# Mutating a minibinder against a Clostridioides difficile ribosomal protein

The target was a ribosomal protein from Clostridioides difficile.

Target sequence: MSGDDSTLLDLKKGKVNLILIAEDASNNTKKLFKDKSTFRNIPYLFFSTKEEIGFAIGKSPRAVVGIKDENFSKKIIELIEI

Starting minibinder sequence: SEEEVRRMAKELKAKAKDLGPKADIFASLVEEAEEGKPEVYAGNPNPGYTPQIILLRILRIIYRRLLQ

Modelled complex:
Amino acid sequence: MSGDDSTLLDLKKGKVNLILIAEDASNNTKKLFKDKSTFRNIPYLFFSTKEEIGFAIGKSPRAVVGIKDENFSKKIIELIEI
Amino acid sequence: SEEEVRRMAKELKAKAKDLGPKADIFASLVEEAEEGKPEVYAGNPNPGYTPQIILLRILRIIYRRLLQ
């Protein structure tokens, strides 16, 4: 199971407040997380690359990372908006 | 390491000054990341990758995006 499966599990448990999806993730991965996030009313952003995300967390390239903290998530969203 | 966390946070706070009206929000995020309070779900990170390092690296990527 990849880190994508772990993020998907936490999303289903309601433990995630923001999903960051790599711009170069596969279309299937983008659709999966976009659809699951939308169903749960959780914001998502297309962000960075699999390589950069993987490097940040000390892993191989990863398509997604979830932010669990609500306040941190809200501030990131505010920061990226115009 | 604790020293690496402090160094990255100090660098990012200094860089935040270049973000204009967004500087305070970004600096606030850097301080929260340095404290390690926000949870990030990133699977099973390699040894030596603390929550602080992960969050600060994510914020560095965000900083680069904001400059574009």

Every structure and binding effect described here was computed, and none was measured.

## 1. Serine in place of Tyr41

The first variant put serine in place of Tyr41, on the binder's strand. The tyrosine had hydrogen-bonded to target Ser6, rested against Thr7, Asp10 and Lys68, and paired its backbone with Gly66.

Predicted binding strength was higher than for the starting design, and this variant became the parent sequence. Ser41 kept the backbone pairing and formed hydrogen bonds to target Thr7 and Asp10, while binder Ala42 and Asn46 gained bonds to target Arg62 and Lys59, respectively. A small hydroxyl side chain probably fitted this polar spot better than a bulky ring.

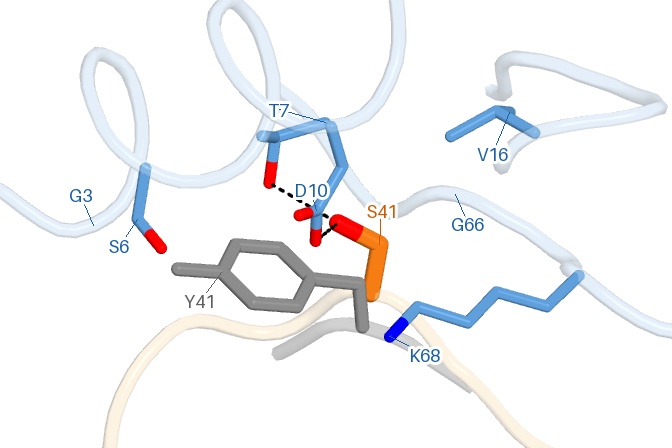
Serine in place of Tyr41 near target Ser6, Thr7, Asp10 and Gly66, with the old side chain gray, the new one orange and target residues blue. The close-ups each come from a single predicted structure, whose polar contacts are dashed; only those that persist from model to model count as bonds in the text.

## 2. Valine in place of Ile25

In the binder's second helix, valine in place of Ile25 shortened a side chain that lay against target Lys75, Glu78 and Leu79.

The mutant was expected to bind much as the parent sequence did, and it was not kept. Val25 reached only Leu79, which suggested that the contacts made by isoleucine's extra carbon contributed little.

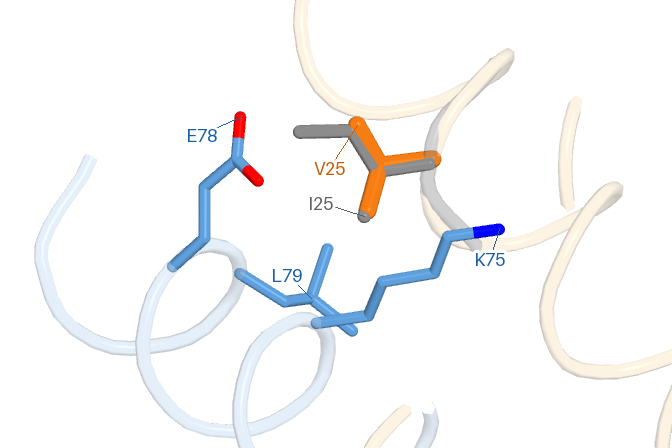
Valine in place of Ile25, beside target Lys75, Glu78 and Leu79.

## 3. Aspartate in place of Asn46

Aspartate in place of Asn46 added a negative charge to a binder loop. The asparagine had hydrogen-bonded to target Lys59 and the backbone of Gly58.

Think of this as a neutral mutation for predicted binding; the parent sequence stayed. Asp46 traded those hydrogen bonds for a salt bridge with Lys59, apparently an even exchange.

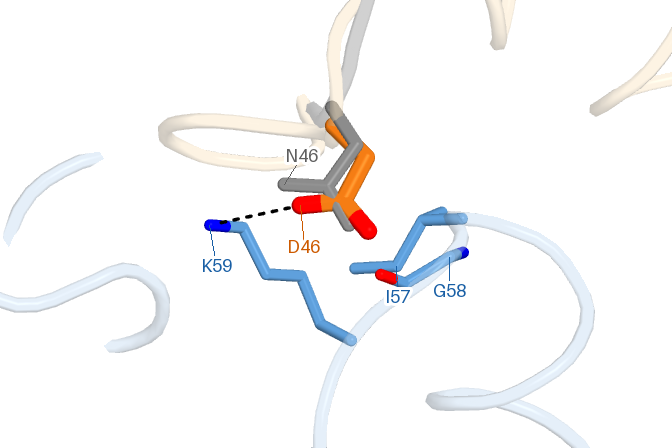
Aspartate in place of Asn46, with target Ile57, Gly58 and Lys59.

## 4. Tyrosine in place of Leu29

Tyrosine in place of Leu29 brought a ring into the second helix, where leucine had touched target Phe72, Lys75 and Ile76.

Computed binding strength was lower than for the parent sequence, so leucine stayed. Tyr29 met Lys75 and Leu79 and hydrogen-bonded to Glu78, but left Phe72 and Ile76. Binder Lys22 also lost its hold on target Leu79. The ring may have been too large to sit there without disturbing its neighbours.

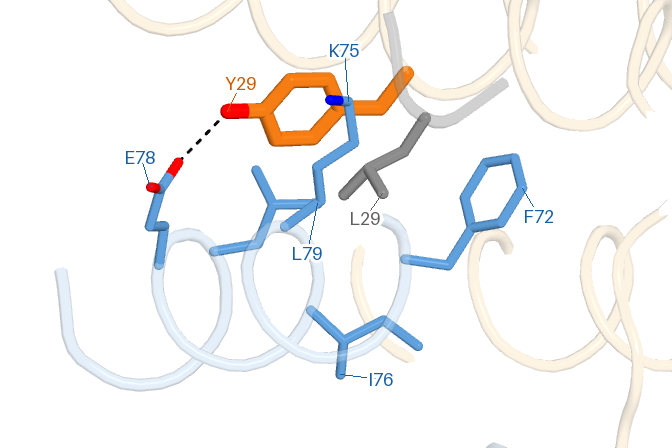
Tyrosine in place of Leu29, among target Phe72, Lys75, Ile76, Glu78 and Leu79.

## 5. Leucine in place of Phe26

Leucine in place of Phe26 removed a second-helix ring that leaned on target Leu79.

The mutant was predicted to bind about as avidly as the parent sequence and was set aside. Leu26 still touched Leu79, and binder Ile62 picked up target Ile80. An aliphatic side chain seemed to serve as well as an aromatic one.

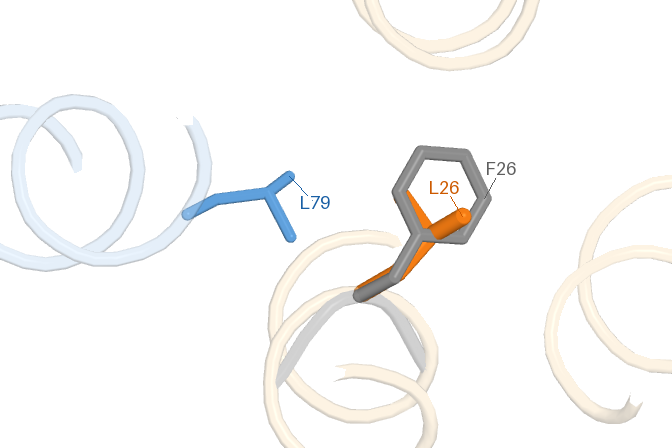
Leucine in place of Phe26, next to target Leu79.

## 6. Arginine in place of Pro38

Arginine in place of Pro38 altered the loop before the binder's strand, where proline sat against target Asp69 and Phe72.

The mutation was neutral for modelled binding and was not carried forward. Arg38 kept those neighbours and formed a salt bridge with Asp69. Losses elsewhere may have offset it, including the hydrogen bond from binder Glu32 to target Asn71 and the contact of binder Leu59 with Phe72.

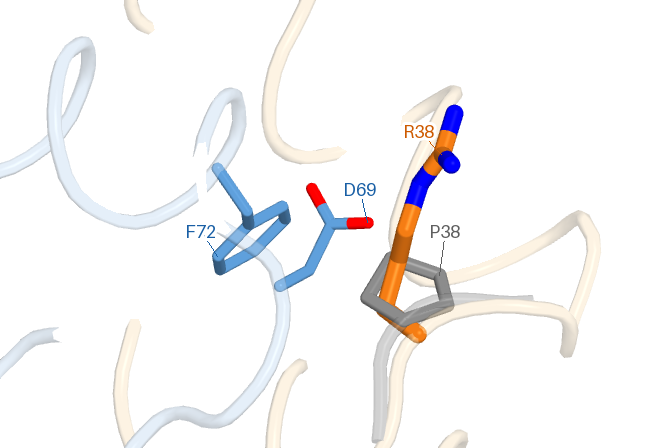
Arginine in place of Pro38, beside target Asp69 and Phe72.

## 7. Leucine in place of Ile61

In the binder's third helix, leucine in place of Ile61 reshaped a side chain that touched target Phe47 and Glu52.

Predicted binding strength rose above that of the parent sequence, and Leu61 was carried forward with Ser41. It retained the old contacts and also reached target Ile53, although binder Asn46 let go of target Lys59. Branching farther from the backbone may have improved the fit, and leucine generally suits a helix better than isoleucine.

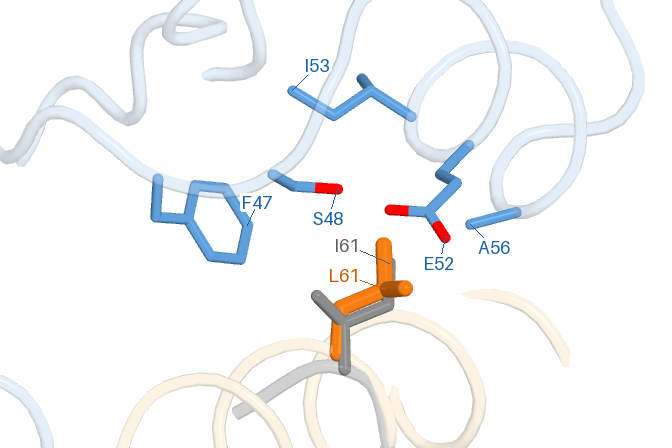
Leucine in place of Ile61, with target Phe47, Glu52 and Ile53.

## 8. Mutations at Ala33, Glu39 and Ile58

This variant combined histidine in place of Ala33, asparagine in place of Glu39 and valine in place of Ile58. Ala33, in the second helix, had touched target Phe72. Glu39, on the strand, had lain against target Lys68 and made backbone hydrogen bonds with it and Asp69. Ile58, in the third helix, had only grazed target Leu20, Phe47, Ala56 and Val65.

The mutant was expected to bind far less avidly than the parent sequence and was dropped. His33 found no stable contact, Asn39 kept just the backbone bond to Lys68, and Val58 remained marginal. Binder Glu32 also lost target Phe72. Poorer coverage of that ring may have mattered, but the blame could not be assigned to one mutation.

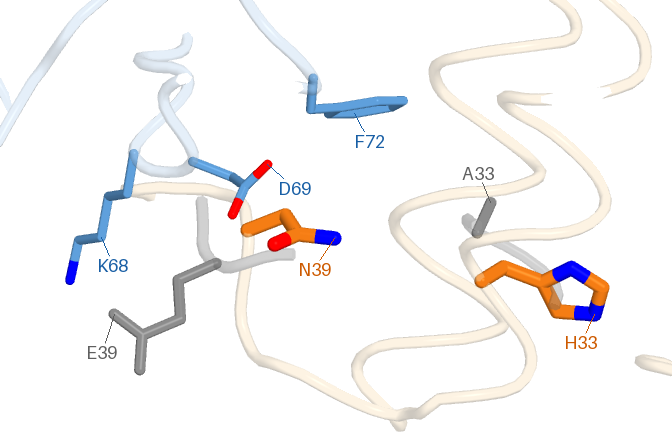
Asparagine in place of Glu39 and histidine in place of Ala33, near target Lys68, Asp69 and Phe72.

## 9. Tryptophan in place of Glu39

Tryptophan in place of Glu39 changed only the strand residue that ran alongside target Lys68 and Asp69.

Think of it as a large downgrade to predicted binding; glutamate stayed. Trp39 held the backbone bond to Lys68 but lay against Asp69 and Phe72, and binder Pro38 lost touch with those residues. The indole probably crowded out the preceding loop.

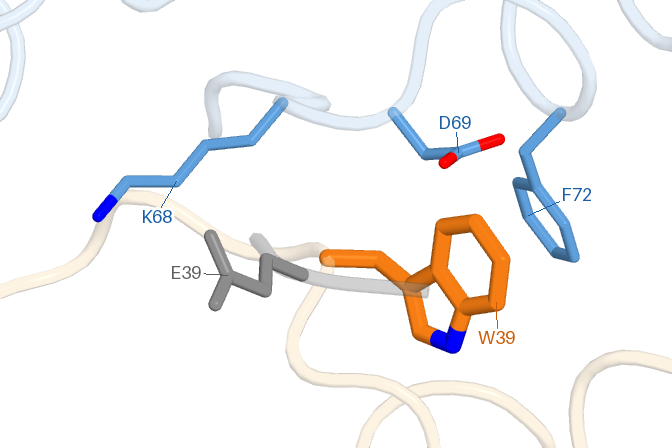
Tryptophan in place of Glu39, with target Lys68, Asp69 and Phe72.

## 10. Methionine in place of Arg65

Methionine in place of Arg65 removed a third-helix charge that rested on target Phe47.

Computed binding strength was level with the parent sequence, which was retained. Met65 touched target Ile80 as well as Phe47. Arginine's hydrocarbon stem may already have supplied most of the useful packing.

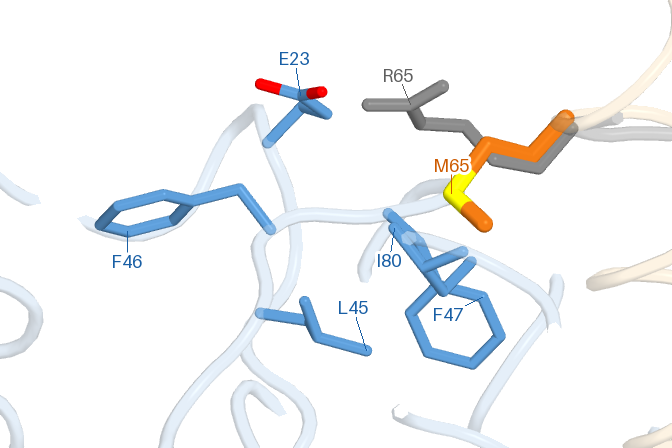
Methionine in place of Arg65, near target Glu23, Phe47 and Ile80.

## 11. Mutations at Ile25, Glu32 and Asn46

Valine in place of Ile25 returned, joined by valine in place of Glu32 in the same helix and leucine in place of Asn46 in the loop. Ile25 had touched target Lys75, Glu78 and Leu79, and Asn46 had bonded to the backbone of target Gly58. Glu32 had contacted target Phe72, hydrogen-bonded to Asn71 and formed a salt bridge with Lys75, while sitting near the like-charged Asp69.

The mutant was predicted to bind much as the parent sequence did and was not adopted. Val25 touched Glu78 and Leu79, Val32 touched Phe72, and Leu46 touched Gly58. Relief from charge repulsion might have balanced the lost polar bonds, though the combination left that uncertain.

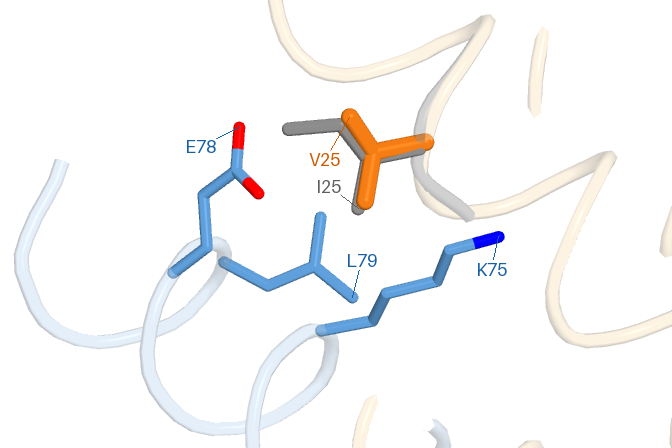
Valine in place of Ile25, facing target Lys75, Glu78 and Leu79.

## 12. Glutamine in place of Ala42

Glutamine in place of Ala42 enlarged a loop residue that touched target Ile57 and bonded through its backbone to Arg62.

This counted as neutral for modelled binding, and alanine stayed. Gln42 only brushed target Ile57 and Lys59, and binder Ser41 lost some contacts, while binder Arg65 gained target Ile80. The contacts did not clearly explain why the losses cost so little.

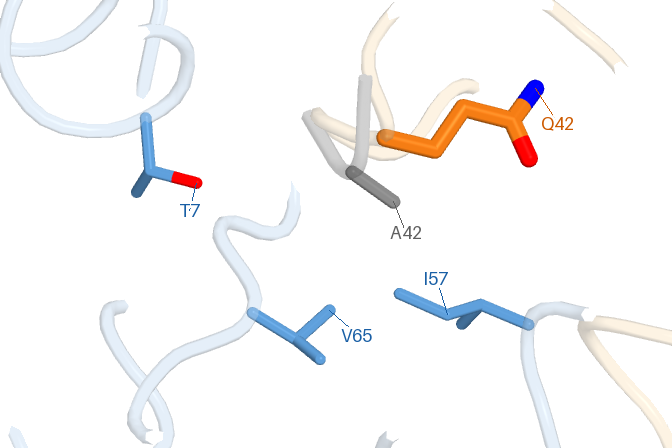
Glutamine in place of Ala42, near target Thr7, Ile57 and Val65.

## 13. Mutations at Ala33, Arg57 and Leu61

This variant carried valine in place of Ala33, glutamate in place of Arg57 and tyrosine in place of Leu61. Ala33 had touched target Phe72. In the third helix, Arg57 had lain across target Phe55 and Ala56, and Leu61 against Phe47, Glu52 and Ile53.

Predicted binding strength fell below that of the parent sequence, and the variant was discarded. Val33 still met Phe72, but Glu57 merely skimmed Phe47, and Tyr61 kept Phe47 alone. Thinner packing along the third helix was a plausible cause, although no mutation was tested separately.

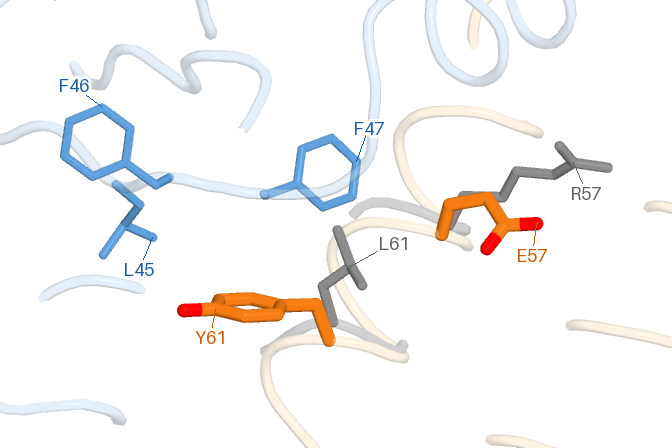
Tyrosine in place of Leu61 and glutamate in place of Arg57 near target Leu45, Phe46 and Phe47, with the old binder laid onto the new pose.

## 14. Alanine in place of Leu29

Alanine in place of Leu29 trimmed the second-helix side chain that touched target Phe72, Lys75 and Ile76.

The mutant was expected to bind about as well as the parent sequence, which remained unchanged. Ala29 made only glancing contact with Phe72 and Lys75, and binder Ile62 gained target Ile80. Set beside the tyrosine result, this suggested that the position tolerated lost bulk better than added bulk.

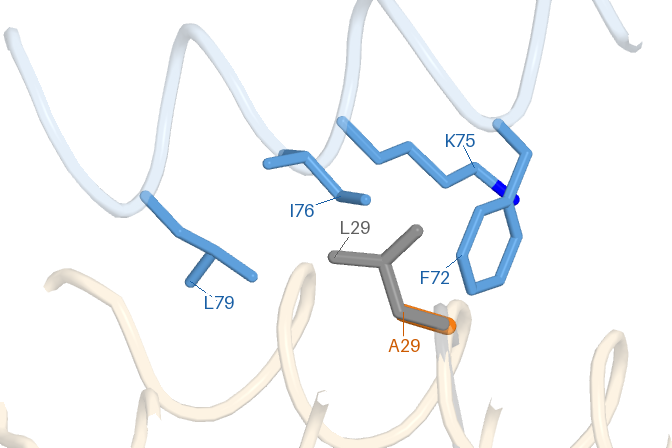
Alanine in place of Leu29, with target Phe72, Lys75, Ile76 and Leu79.

## 15. Tryptophan in place of Asn44

Tryptophan in place of Asn44 changed a loop residue whose backbone hydrogen-bonded to target Lys59.

Think of this mutation as neutral for predicted binding; it was not kept. Trp44 made the same bond and added nothing, so the side chain probably mattered little.

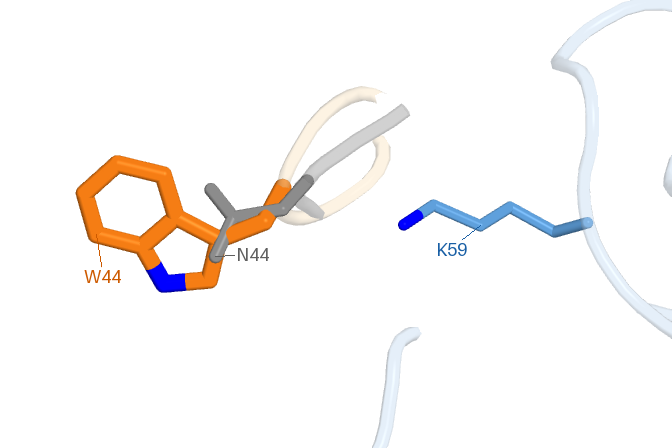
Tryptophan in place of Asn44, beside target Lys59.

## 16. Mutations at Leu29, Pro38 and Asn46

Alanine in place of Leu29 came with two loop mutations, alanine in place of Pro38 and proline in place of Asn46. Leu29 had touched target Phe72, Lys75 and Ile76, Pro38 had met target Asp69 and Phe72, and Asn46 had bonded to the backbone of target Gly58.

Computed binding strength was higher than for the parent sequence, and all three mutations were kept. Ala29 touched Lys75, Ala38 preserved proline's contacts, and Pro46 rested on Gly58. Binder Glu32 shifted its hydrogen bond from target Asn71 to the backbone of Phe72. Smaller side chains may have let the helix settle while proline stiffened its loop. Ala29 alone had been neutral, so the gain presumably needed at least one loop mutation.

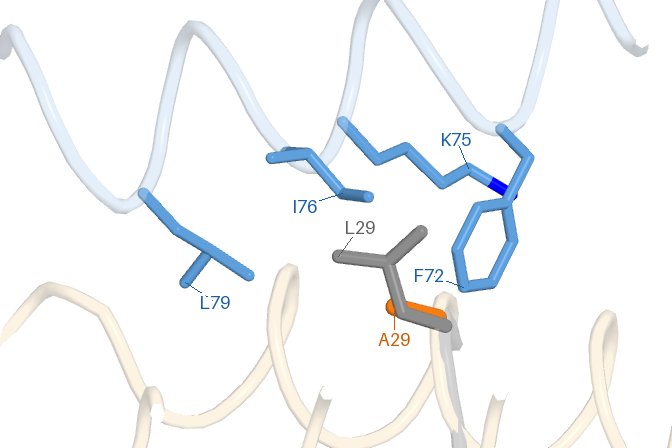
Alanine in place of Leu29, near target Phe72, Lys75, Ile76 and Leu79.

## What this target wants from a binder

Variant 16 was the best overall and was predicted to bind far better than the starting design, with a confidently modelled interface. It carried Ala29, Ala38, Ser41, Pro46 and Leu61.

Final sequence: SEEEVRRMAKELKAKAKDLGPKADIFASAVEEAEEGKAEVSAGNPPPGYTPQIILLRILRLIYRRLLQ

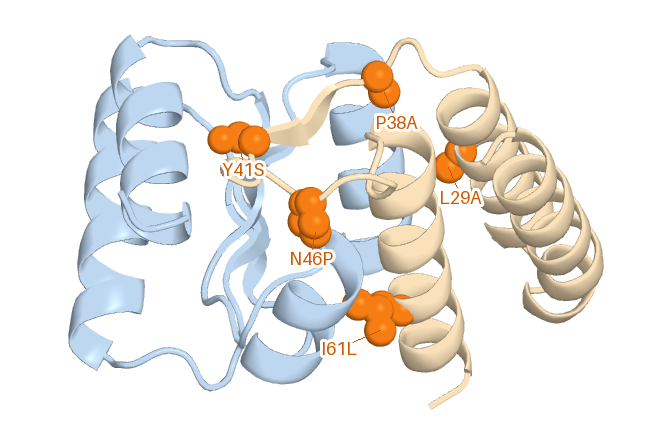
The whole final complex, with the target pale blue, the binder pale orange and side chains that differ from the start as orange spheres.

The predictions favored nonpolar coverage of target Phe47, Ile57, Phe72, Ile76 and Leu79. Binder Ala33, Ala38, Leu55 and Leu59 gathered around Phe72, while Ala42, Tyr49 and Ile54 covered Ile57. Binder Ile25, Phe26, Ile62 and Leu66 met Leu79, with Ile62 also reaching Ile76. Next to target Phe47 and Glu52, leucine was the preferred residue at binder position 61.

They also favored a binder strand paired with the backbone of target Gly66 and Lys68. Serine at position 41 supplied a small polar partner for target Thr7 and Asp10, and Glu39 was best left alone. Alanines at 29 and 38 with proline at 46 were favored as a set.

The predictions argued against large rings at binder positions 29 and especially 39, and more tentatively against combinations that loosened packing on target Phe72 or along the binder's third helix. New salt bridges from positions 38 and 46 brought no predicted gain, and the substitutions tried at 25, 26, 42, 44 and 65 made little difference. Compact side chains that fitted the surface generally fared better than added bulk or charge.